User: The target is elongation factor 1-beta from TACK group archaea, possibly one domain of it: MALINIIYKIMPSEPGEELASKIVSSIRDRVKSLNATLRDYKIEPLAFGLYTIKVLFTVPEEDDNVIDSLEDILRNTSGVSSIEVVGMTRL
The starting antibody Fv is: VH: QVQLQQSGAELVRPGASVTLSCKASGYTGKRRMMHWVKQTPVHGLEWIGTIAAGPGWIAYNQKFKGKAILTAGKSSSTAYMELRSLTSEDSAVYYCTGFYGTDEYWGQGTLVTVSA VL: DVVMTQTPLSLPVSLGDQASISCRSSQSLEDQFPLSLEHWYLQKPGQSPNLLIYKTSNLFSGVPDRFSGSGSGTDFTLKISRVEAEDLGVYFCSQESPDNTTFGGGTKLEIK

The two are predicted to dock like this:
Amino acid sequence: MALINIIYKIMPSEPGEELASKIVSSIRDRVKSLNATLRDYKIEPLAFGLYTIKVLFTVPEEDDNVIDSLEDILRNTSGVSSIEVVGMTRL
Amino acid sequence: QVQLQQSGAELVRPGASVTLSCKASGYTGKRRMMHWVKQTPVHGLEWIGTIAAGPGWIAYNQKFKGKAILTAGKSSSTAYMELRSLTSEDSAVYYCTGFYGTDEYWGQGTLVTVSA
Amino acid sequence: DVVMTQTPLSLPVSLGDQASISCRSSQSLEDQFPLSLEHWYLQKPGQSPNLLIYKTSNLFSGVPDRFSGSGSGTDFTLKISRVEAEDLGVYFCSQESPDNTTFGGGTKLEIK
Repeated sequence: MALINIIYKIMPSEPGEELASKIVSSIRDRVKSLNATLRDYKIEPLAFGLYTIKVLFTVPEEDDNVIDSLEDILRNTSGVSSIEVVGMTRL
Repeated sequence: QVQLQQSGAELVRPGASVTLSCKASGYTGKRRMMHWVKQTPVHGLEWIGTIAAGPGWIAYNQKFKGKAILTAGKSSSTAYMELRSLTSEDSAVYYCTGFYGTDEYWGQGTLVTVSA
Repeated sequence: DVVMTQTPLSLPVSLGDQASISCRSSQSLEDQFPLSLEHWYLQKPGQSPNLLIYKTSNLFSGVPDRFSGSGSGTDFTLKISRVEAEDLGVYFCSQESPDNTTFGGGTKLEIK
């Protein structure tokens, strides 16, 4: 089964590094039942106390259910304003 | 047997736009990532961006944002790259490439020449 | 961007020689987010590039075992134990991540 690596950029709804950290912790907990692996993340300052979050996931390339469920979890996690795919590779 | 077939050579003027195509034949699976790569003697190989037509994902090298626009046909068997506002710096051979199953495939390359 | 620097730019050899090509990254690939992986490609004359070695040391399907790759961090090496005529062409290293792929400038392996 082919796996792909995806980076999502996540925009928190409010300023603060603490909120960004809570979002990552919540995502980690909420994705445990999926066939999707959180490989790494990075919390980066943007401006005016706002932070962005990049999360690196490995997912099955051809499993629409896993991918859809992951993106629903990301979008619906408390404190998340938006998500965007910013990178992908196959390996 | 998978084959990536690219569109033919282009001779274009500065300021114009051009659209290159890459058709994957011989494969019927879902979700295909197609990468685009630029090759010049001066800069060697440069990754332009990647498109996964099934989910609609597109990622760009920041250097090529606004220069290149990646799209895919309805069948997902053909990927397109539009190059906008051409200059002599855009003269290059452009490749499409990707994995189909466990194998790696490259198109034959499309030469773009930008000349006044 | 992570810059990949190859040496030498040209490598003249006789058939049967050993060959060694170096690739050095401007930043440790182990320290990158997202994690970067190092690969090697060969472009034979008149052809498109083809993957030879992925993830530093894994031979891609169909690649003879006279090729080997090694390295970590910033320093990577491709070796050919006995050069054959079909090995001639330009070798590129690369670092690959989901949003940041760069290639070395190439090393031309040619008969002296």
How does it sit?

Reply: Heavy Met33, heavy Trp57 and light Pro98 gather around the target strand bearing Met88. Heavy Arg31 forms a salt bridge with Asp64, and light Phe33 covers neighboring strands. Numbering is sequential along each chain, and residues not marked heavy or light are the target's. All structures and judgments about binding here are computed, not measured.

User: The first trial is heavy G29L/G101Y. Heavy Gly29 grazes Glu62, and heavy Gly101's backbone hydrogen-bonds to Arg90. Predicted gain, loss, or wash?

Reply: Loss. No reliable pose emerges. These loops may need glycine's flexibility.

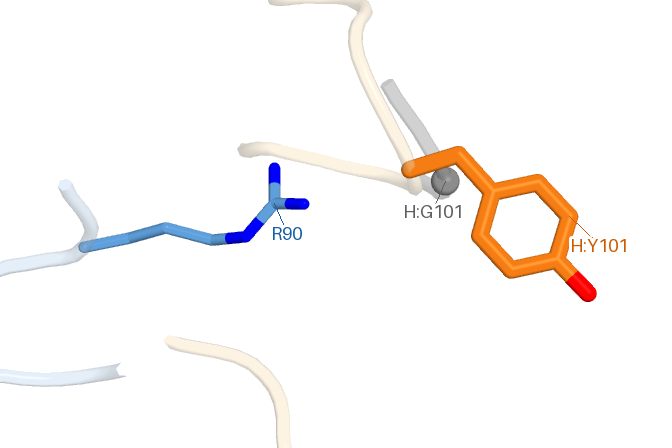
Heavy G101Y overlaid on the earlier pose near Arg90, with the old residue gray, the new orange and the target blue. Each close-up shows one of several predicted models, with close polar atoms joined by dashes; a bond that most other predictions lack is treated as absent in the text.

User: Light Leu37 brushes Leu91, while light Pro98 contacts Ile7 and Gly87 through Thr89. Is predicted binding impaired by light L37I/P98D?

Reply: Yes, impaired. The pose is uncertain, but aspartate may suit that hydrophobic patch poorly.

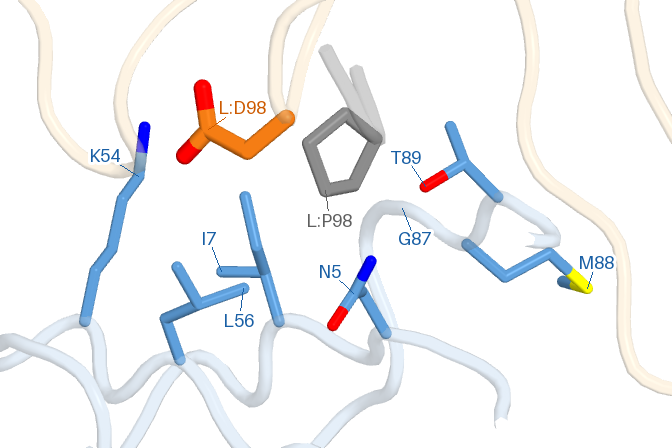
Light P98D overlaid on the earlier pose near Ile7 and Met88.

User: Heavy Arg32 just reaches Glu61, and light Lys55 just reaches Leu91. Would modelled binding be better or worse after heavy R32A/light K55V?

Reply: Worse, apparently, with no dependable pose. Losing positive charge near acidic groups might matter.

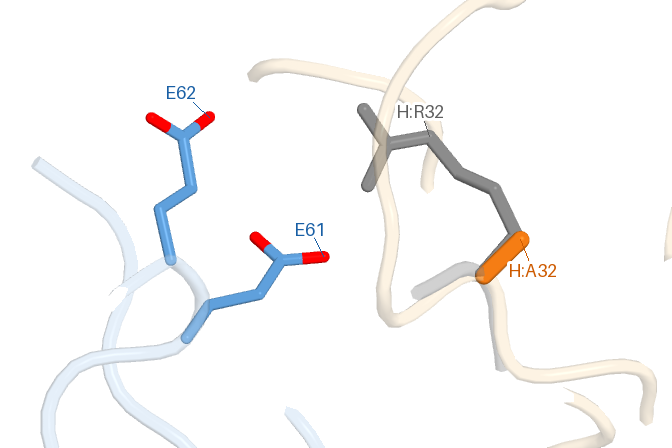
Heavy R32A beside Glu61 and Glu62.

User: Heavy Met33 touches Ile4 and Met88 through Arg90; light Phe33 covers Asp40 through Lys42, Lys54 and Leu56. Assume heavy M33Y/light F33R were introduced. Is binding predicted to drop?

Reply: Yes, sharply. The placement is unclear, though tyrosine could crowd the strand and arginine could repel the lysines.

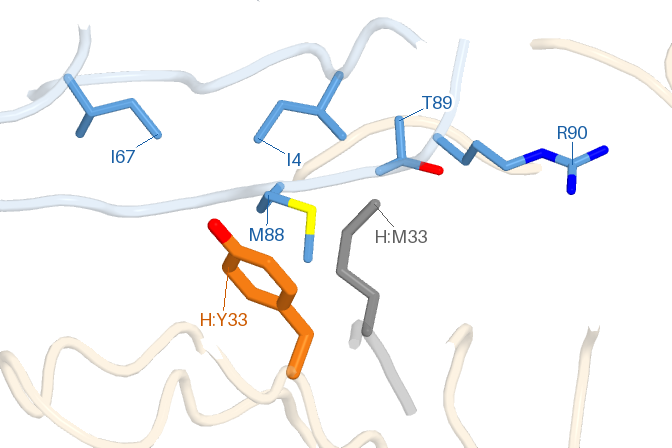
Heavy M33Y near Ile4, Met88 and Arg90.

User: Heavy Ile58 skims Val85 and Met88. How's predicted binding affected by heavy I58S/light F33H, which also replaces that ring over Lys42?

Reply: Negatively, and the pose is unresolved. Both mutations give up hydrophobic surface, a possible cause.

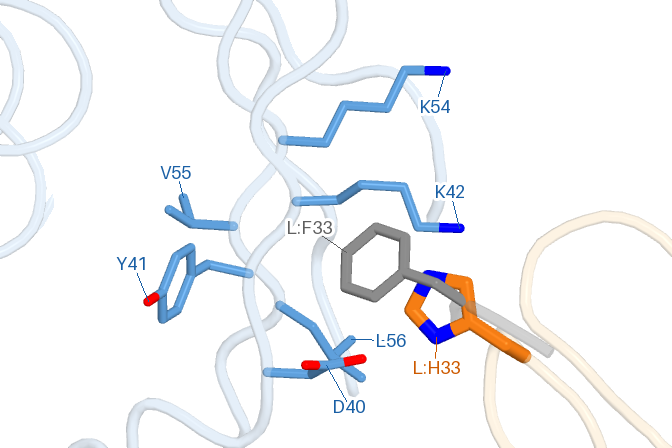
Light F33H near Asp40, Lys42 and Leu56.

User: Light L37W/P98D revisits the residues by Leu91 and Ile7. Gain, loss, or wash in the model?

Reply: Loss, without a trustworthy pose. Aspartate has now fared poorly with two different partners, which casts suspicion on it without isolating it.

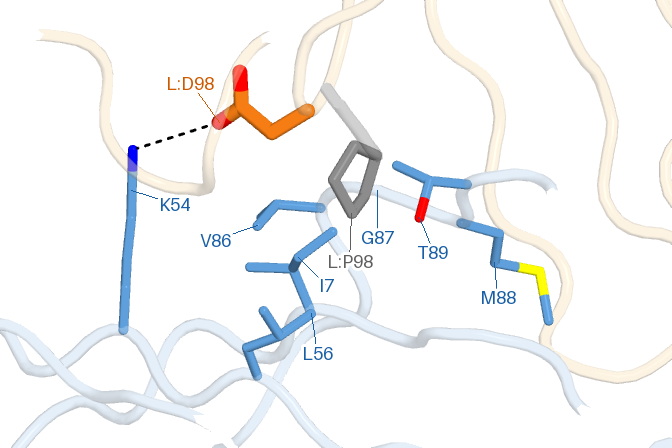
Light P98D near Ile7, Gly87 and Met88.

User: Light Glu96 lightly touches Thr89 through Leu91, and light Ser97 grazes Thr89. Is expected binding impaired by light E96D/S97E?

Reply: Yes. No clear pose is found, and those faint contacts don't explain the decline.

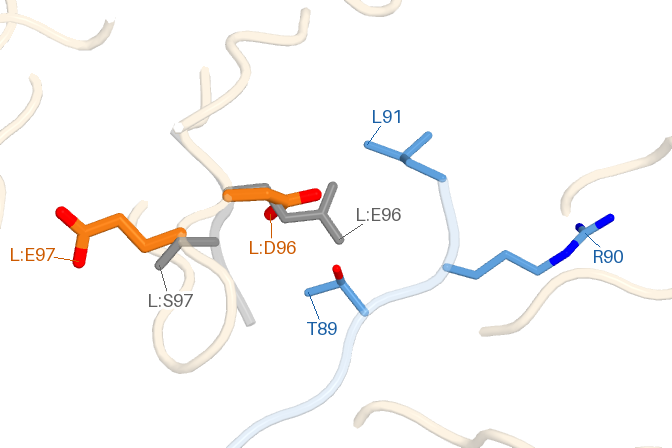
Light E96D/S97E overlaid on the earlier pose near Thr89, Arg90 and Leu91.

User: Heavy Thr28 has no steady contact, and heavy Lys30 rests against Glu62. Better or worse predicted binding after heavy T28S/K30R?

Reply: Better, making this the best design so far. Heavy Ser28 stays uninvolved, while heavy Arg30 forms a salt bridge with Asp64, plausibly helped by arginine's reach and broad charged tip. Heavy Trp57 also trades Ile4 for Val86 and Gly87.

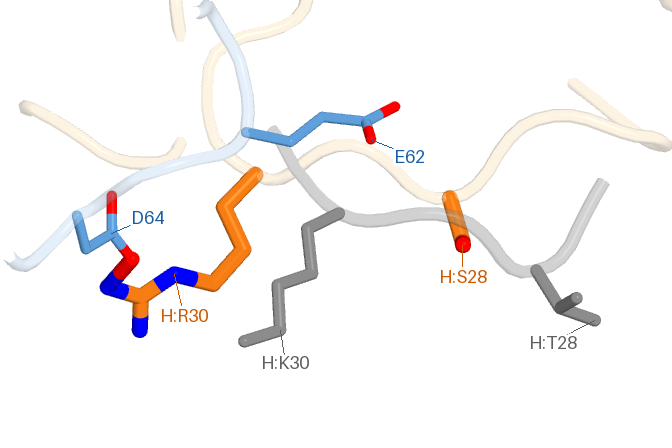
Heavy T28S/K30R near Glu62 and Asp64.

User: Heavy Arg30 now pairs with Asp64, and light Leu37 meets Arg90. Assume heavy R30N/light L37Y were introduced. Is binding predicted to drop?

Reply: Yes. The pose shifts, with heavy Asn30 only brushing Glu62 and light Tyr37 brushing Leu91. The missing salt bridge probably contributes.

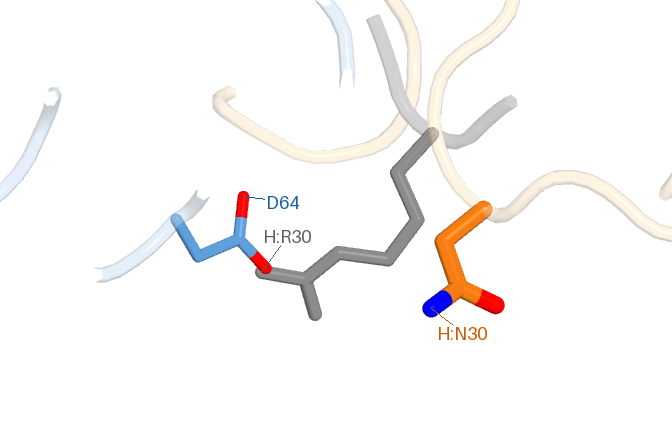
Heavy R30N near Asp64.

User: Heavy R30H/light P34T changes that same arginine and a proline lying against Ile7 and Leu56. How's modelled binding affected?

Reply: Very negatively. Heavy His30 offers Asp64 just a hydrogen bond, and light Thr34 keeps Ile7 but loses Leu56. Weaker charge pairing and a looser loop could both hurt.

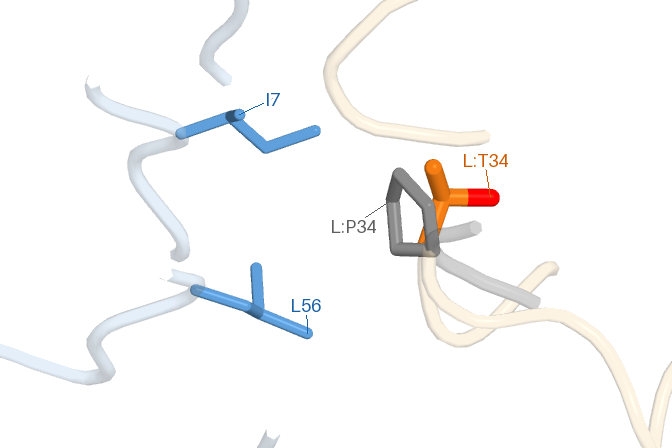
Light P34T near Ile7 and Leu56.

User: Heavy Arg31 pairs with Asp64 and touches Ile67; light His39 grazes Arg90. Heavy R31K/light H39K: predicted gain, loss, or wash?

Reply: A large loss, with no settled pose. Keeping the charge at heavy 31 is not enough here, and light Lys39 may repel Arg90.

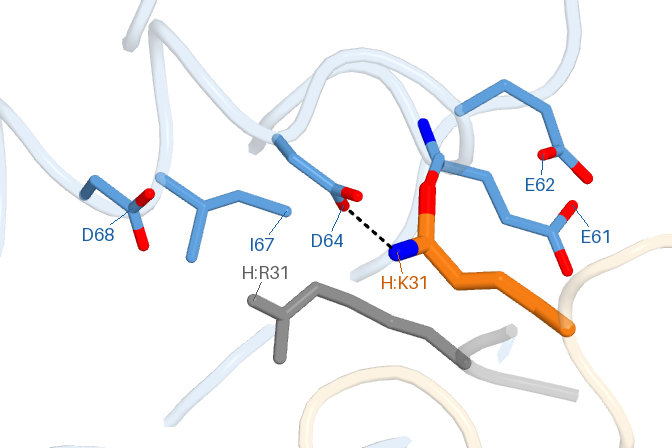
Heavy R31K near Asp64, Ile67 and Asp68.

User: Heavy Pro55 touches Met88, and heavy Trp57 lies along Val85 through Met88. Is predicted binding impaired by heavy P55V/W57F?

Reply: Not at all; it's enhanced, and this becomes the best design so far. Heavy Val55 meets Val85, heavy Phe57 covers Val85 through Gly87, and heavy Phe99 gains Ile4. A smaller ring with a branched neighbor may fit this nonpolar stretch more snugly.

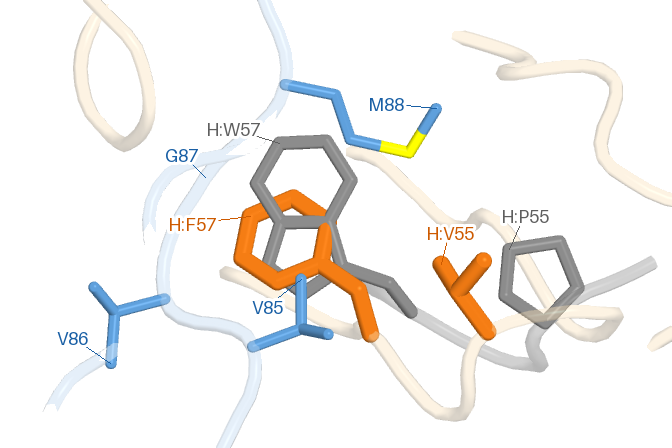
Heavy P55V/W57F along Val85 through Met88.

User: Heavy Arg31 now pairs with Asp64 and Asp68 beside Ile67, and light Pro98 touches Ile7, Gly87 and Thr89. Better or worse expected binding after heavy R31Y/light P98M?

Reply: Far better, so both carry into the best design so far. Heavy Tyr31 nestles among Ile4, Ile6, Val59, Ile67 and Met88 and hydrogen-bonds to Asp63's backbone. Light Met98 spans Ile7, Lys54, Val86 and Gly87, with a backbone hydrogen bond to Met88. Heavy Arg30 adds hydrogen bonds to Asp64 and contact with Ile67. Burying hydrophobic surface likely outweighs the old salt bridges, though neither mutation can take sole credit.

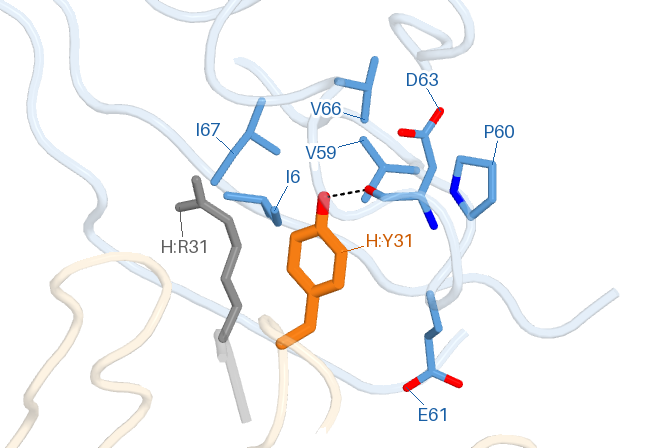
Heavy R31Y among Ile6, Val59, Asp63 and Ile67.

User: Light Phe33 covers Asp40 through Lys42 and Lys54, and light Met98 spans Ile7 and Val86. Assume light F33Y/M98K were introduced. Is binding predicted to drop?

Reply: Yes, steeply. Light Tyr33 hydrogen-bonds to Asp40 but leaves Tyr41 and Lys54. Light Lys98 keeps the backbone bond but loses Lys54 and Val86, and heavy Arg30 loses its hydrogen bonds to Asp64. As with aspartate, charge seems unwelcome at light 98.

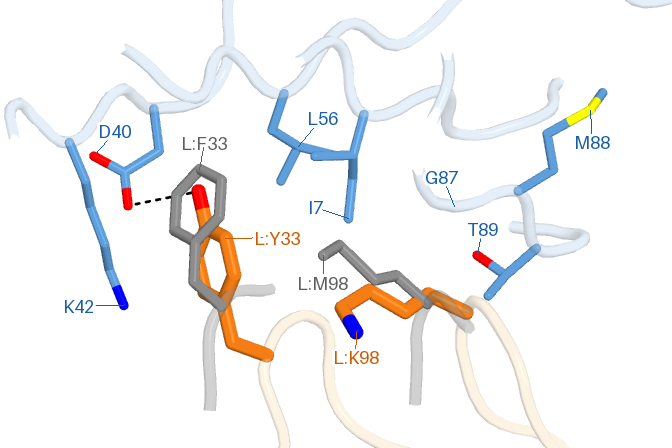
Light F33Y/M98K near Ile7, Asp40 and Met88.

User: Heavy Met33 rests against Met88, and light Ser36 has no steady contact. How's predicted binding affected by heavy M33L/light S36L?

Reply: Negatively. Heavy Leu33 adds Thr89 and light Leu36 finds no steady partner, while heavy Arg30 loses Ile67 and heavy Tyr31 loses Ile6. Leucine's branching may nudge the loop.

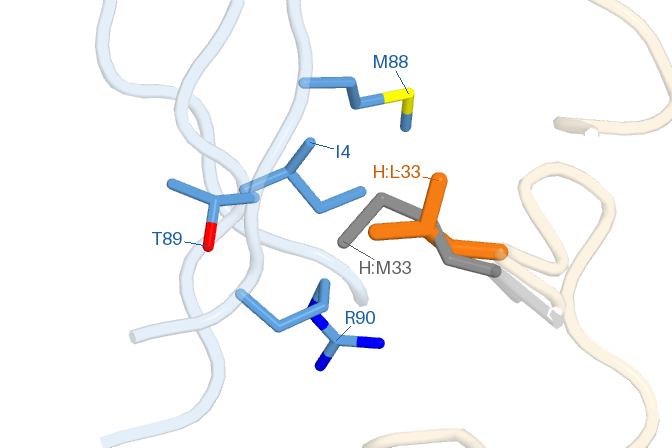
Heavy M33L near Met88 and Thr89.

User: Heavy Phe99 leans against Arg90, and light Asp99 skims Val86. Heavy F99W/light D99T: computed gain, loss, or wash?

Reply: Loss. Heavy Trp99 keeps Arg90 and light Thr99 grazes Val86 and Gly87, but light Phe33 and light Met98 slip off Lys54. The larger ring may unsettle the fit.

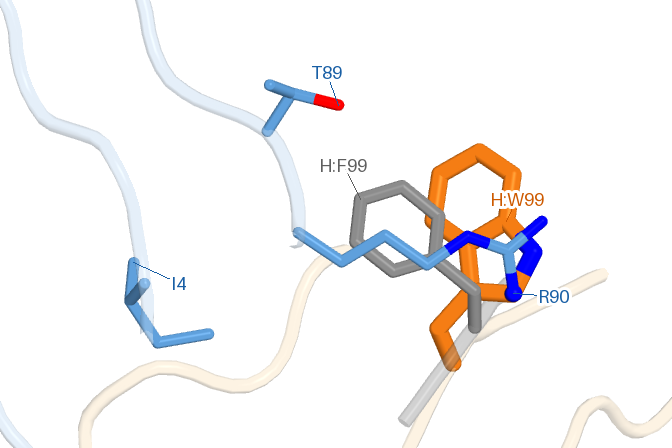
Heavy F99W near Ile4, Thr89 and Arg90.

User: Heavy Tyr100 touches Glu61, and light Gln32 lacks steady contact. Is modelled binding impaired by heavy Y100H/light Q32L?

Reply: Yes, impaired. Heavy His100 hydrogen-bonds to Glu61 and Glu62, and light Leu32 stays uninvolved, but heavy Arg30 loses Ile67 and its hydrogen bonds to Asp64. The new, probably exposed bonds seem not to compensate.

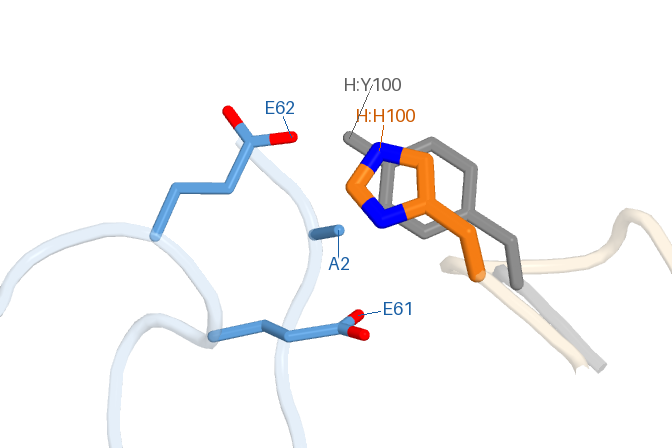
Heavy Y100H near Glu61 and Glu62.

User: Which design is best overall?

Reply: The one with heavy T28S/K30R/R31Y/P55V/W57F and light P98M, predicted with a confident interface to bind far better than the start: VH: QVQLQQSGAELVRPGASVTLSCKASGYSGRYRMMHWVKQTPVHGLEWIGTIAAGVGFIAYNQKFKGKAILTAGKSSSTAYMELRSLTSEDSAVYYCTGFYGTDEYWGQGTLVTVSA VL: DVVMTQTPLSLPVSLGDQASISCRSSQSLEDQFPLSLEHWYLQKPGQSPNLLIYKTSNLFSGVPDRFSGSGSGTDFTLKISRVEAEDLGVYFCSQESMDNTTFGGGTKLEIK

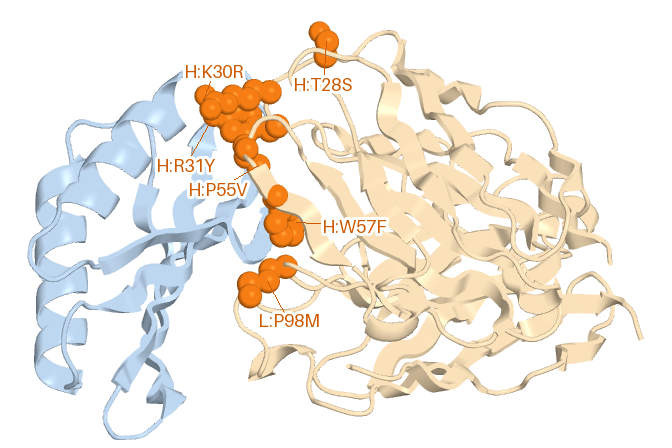
The final complex, with the target pale blue, the binder pale orange and changed side chains as orange spheres.

User: What does this target want from a binder?

Reply: The predictions favor hydrophobic coverage edged by charge pairs, though every mutation was judged alongside another. The center takes tyrosine at heavy 31 among Ile4, Ile6 and Ile67; methionine, valine and phenylalanine at heavy 33, 55 and 57 around Met88; and methionine at light 98 beside Ile7, its backbone bonded to Met88. Light Phe33 and light Pro34 cover the neighboring strands.

At the edges, heavy Arg30 engages Asp64 and Asp68, while heavy Phe99, heavy Glu104 and light Glu96 meet Arg90. The predictions disfavor charge at light 98, more polar replacements for light Phe33, shorter side chains at heavy 30, and extra hydrogen bonds gained at the expense of central packing.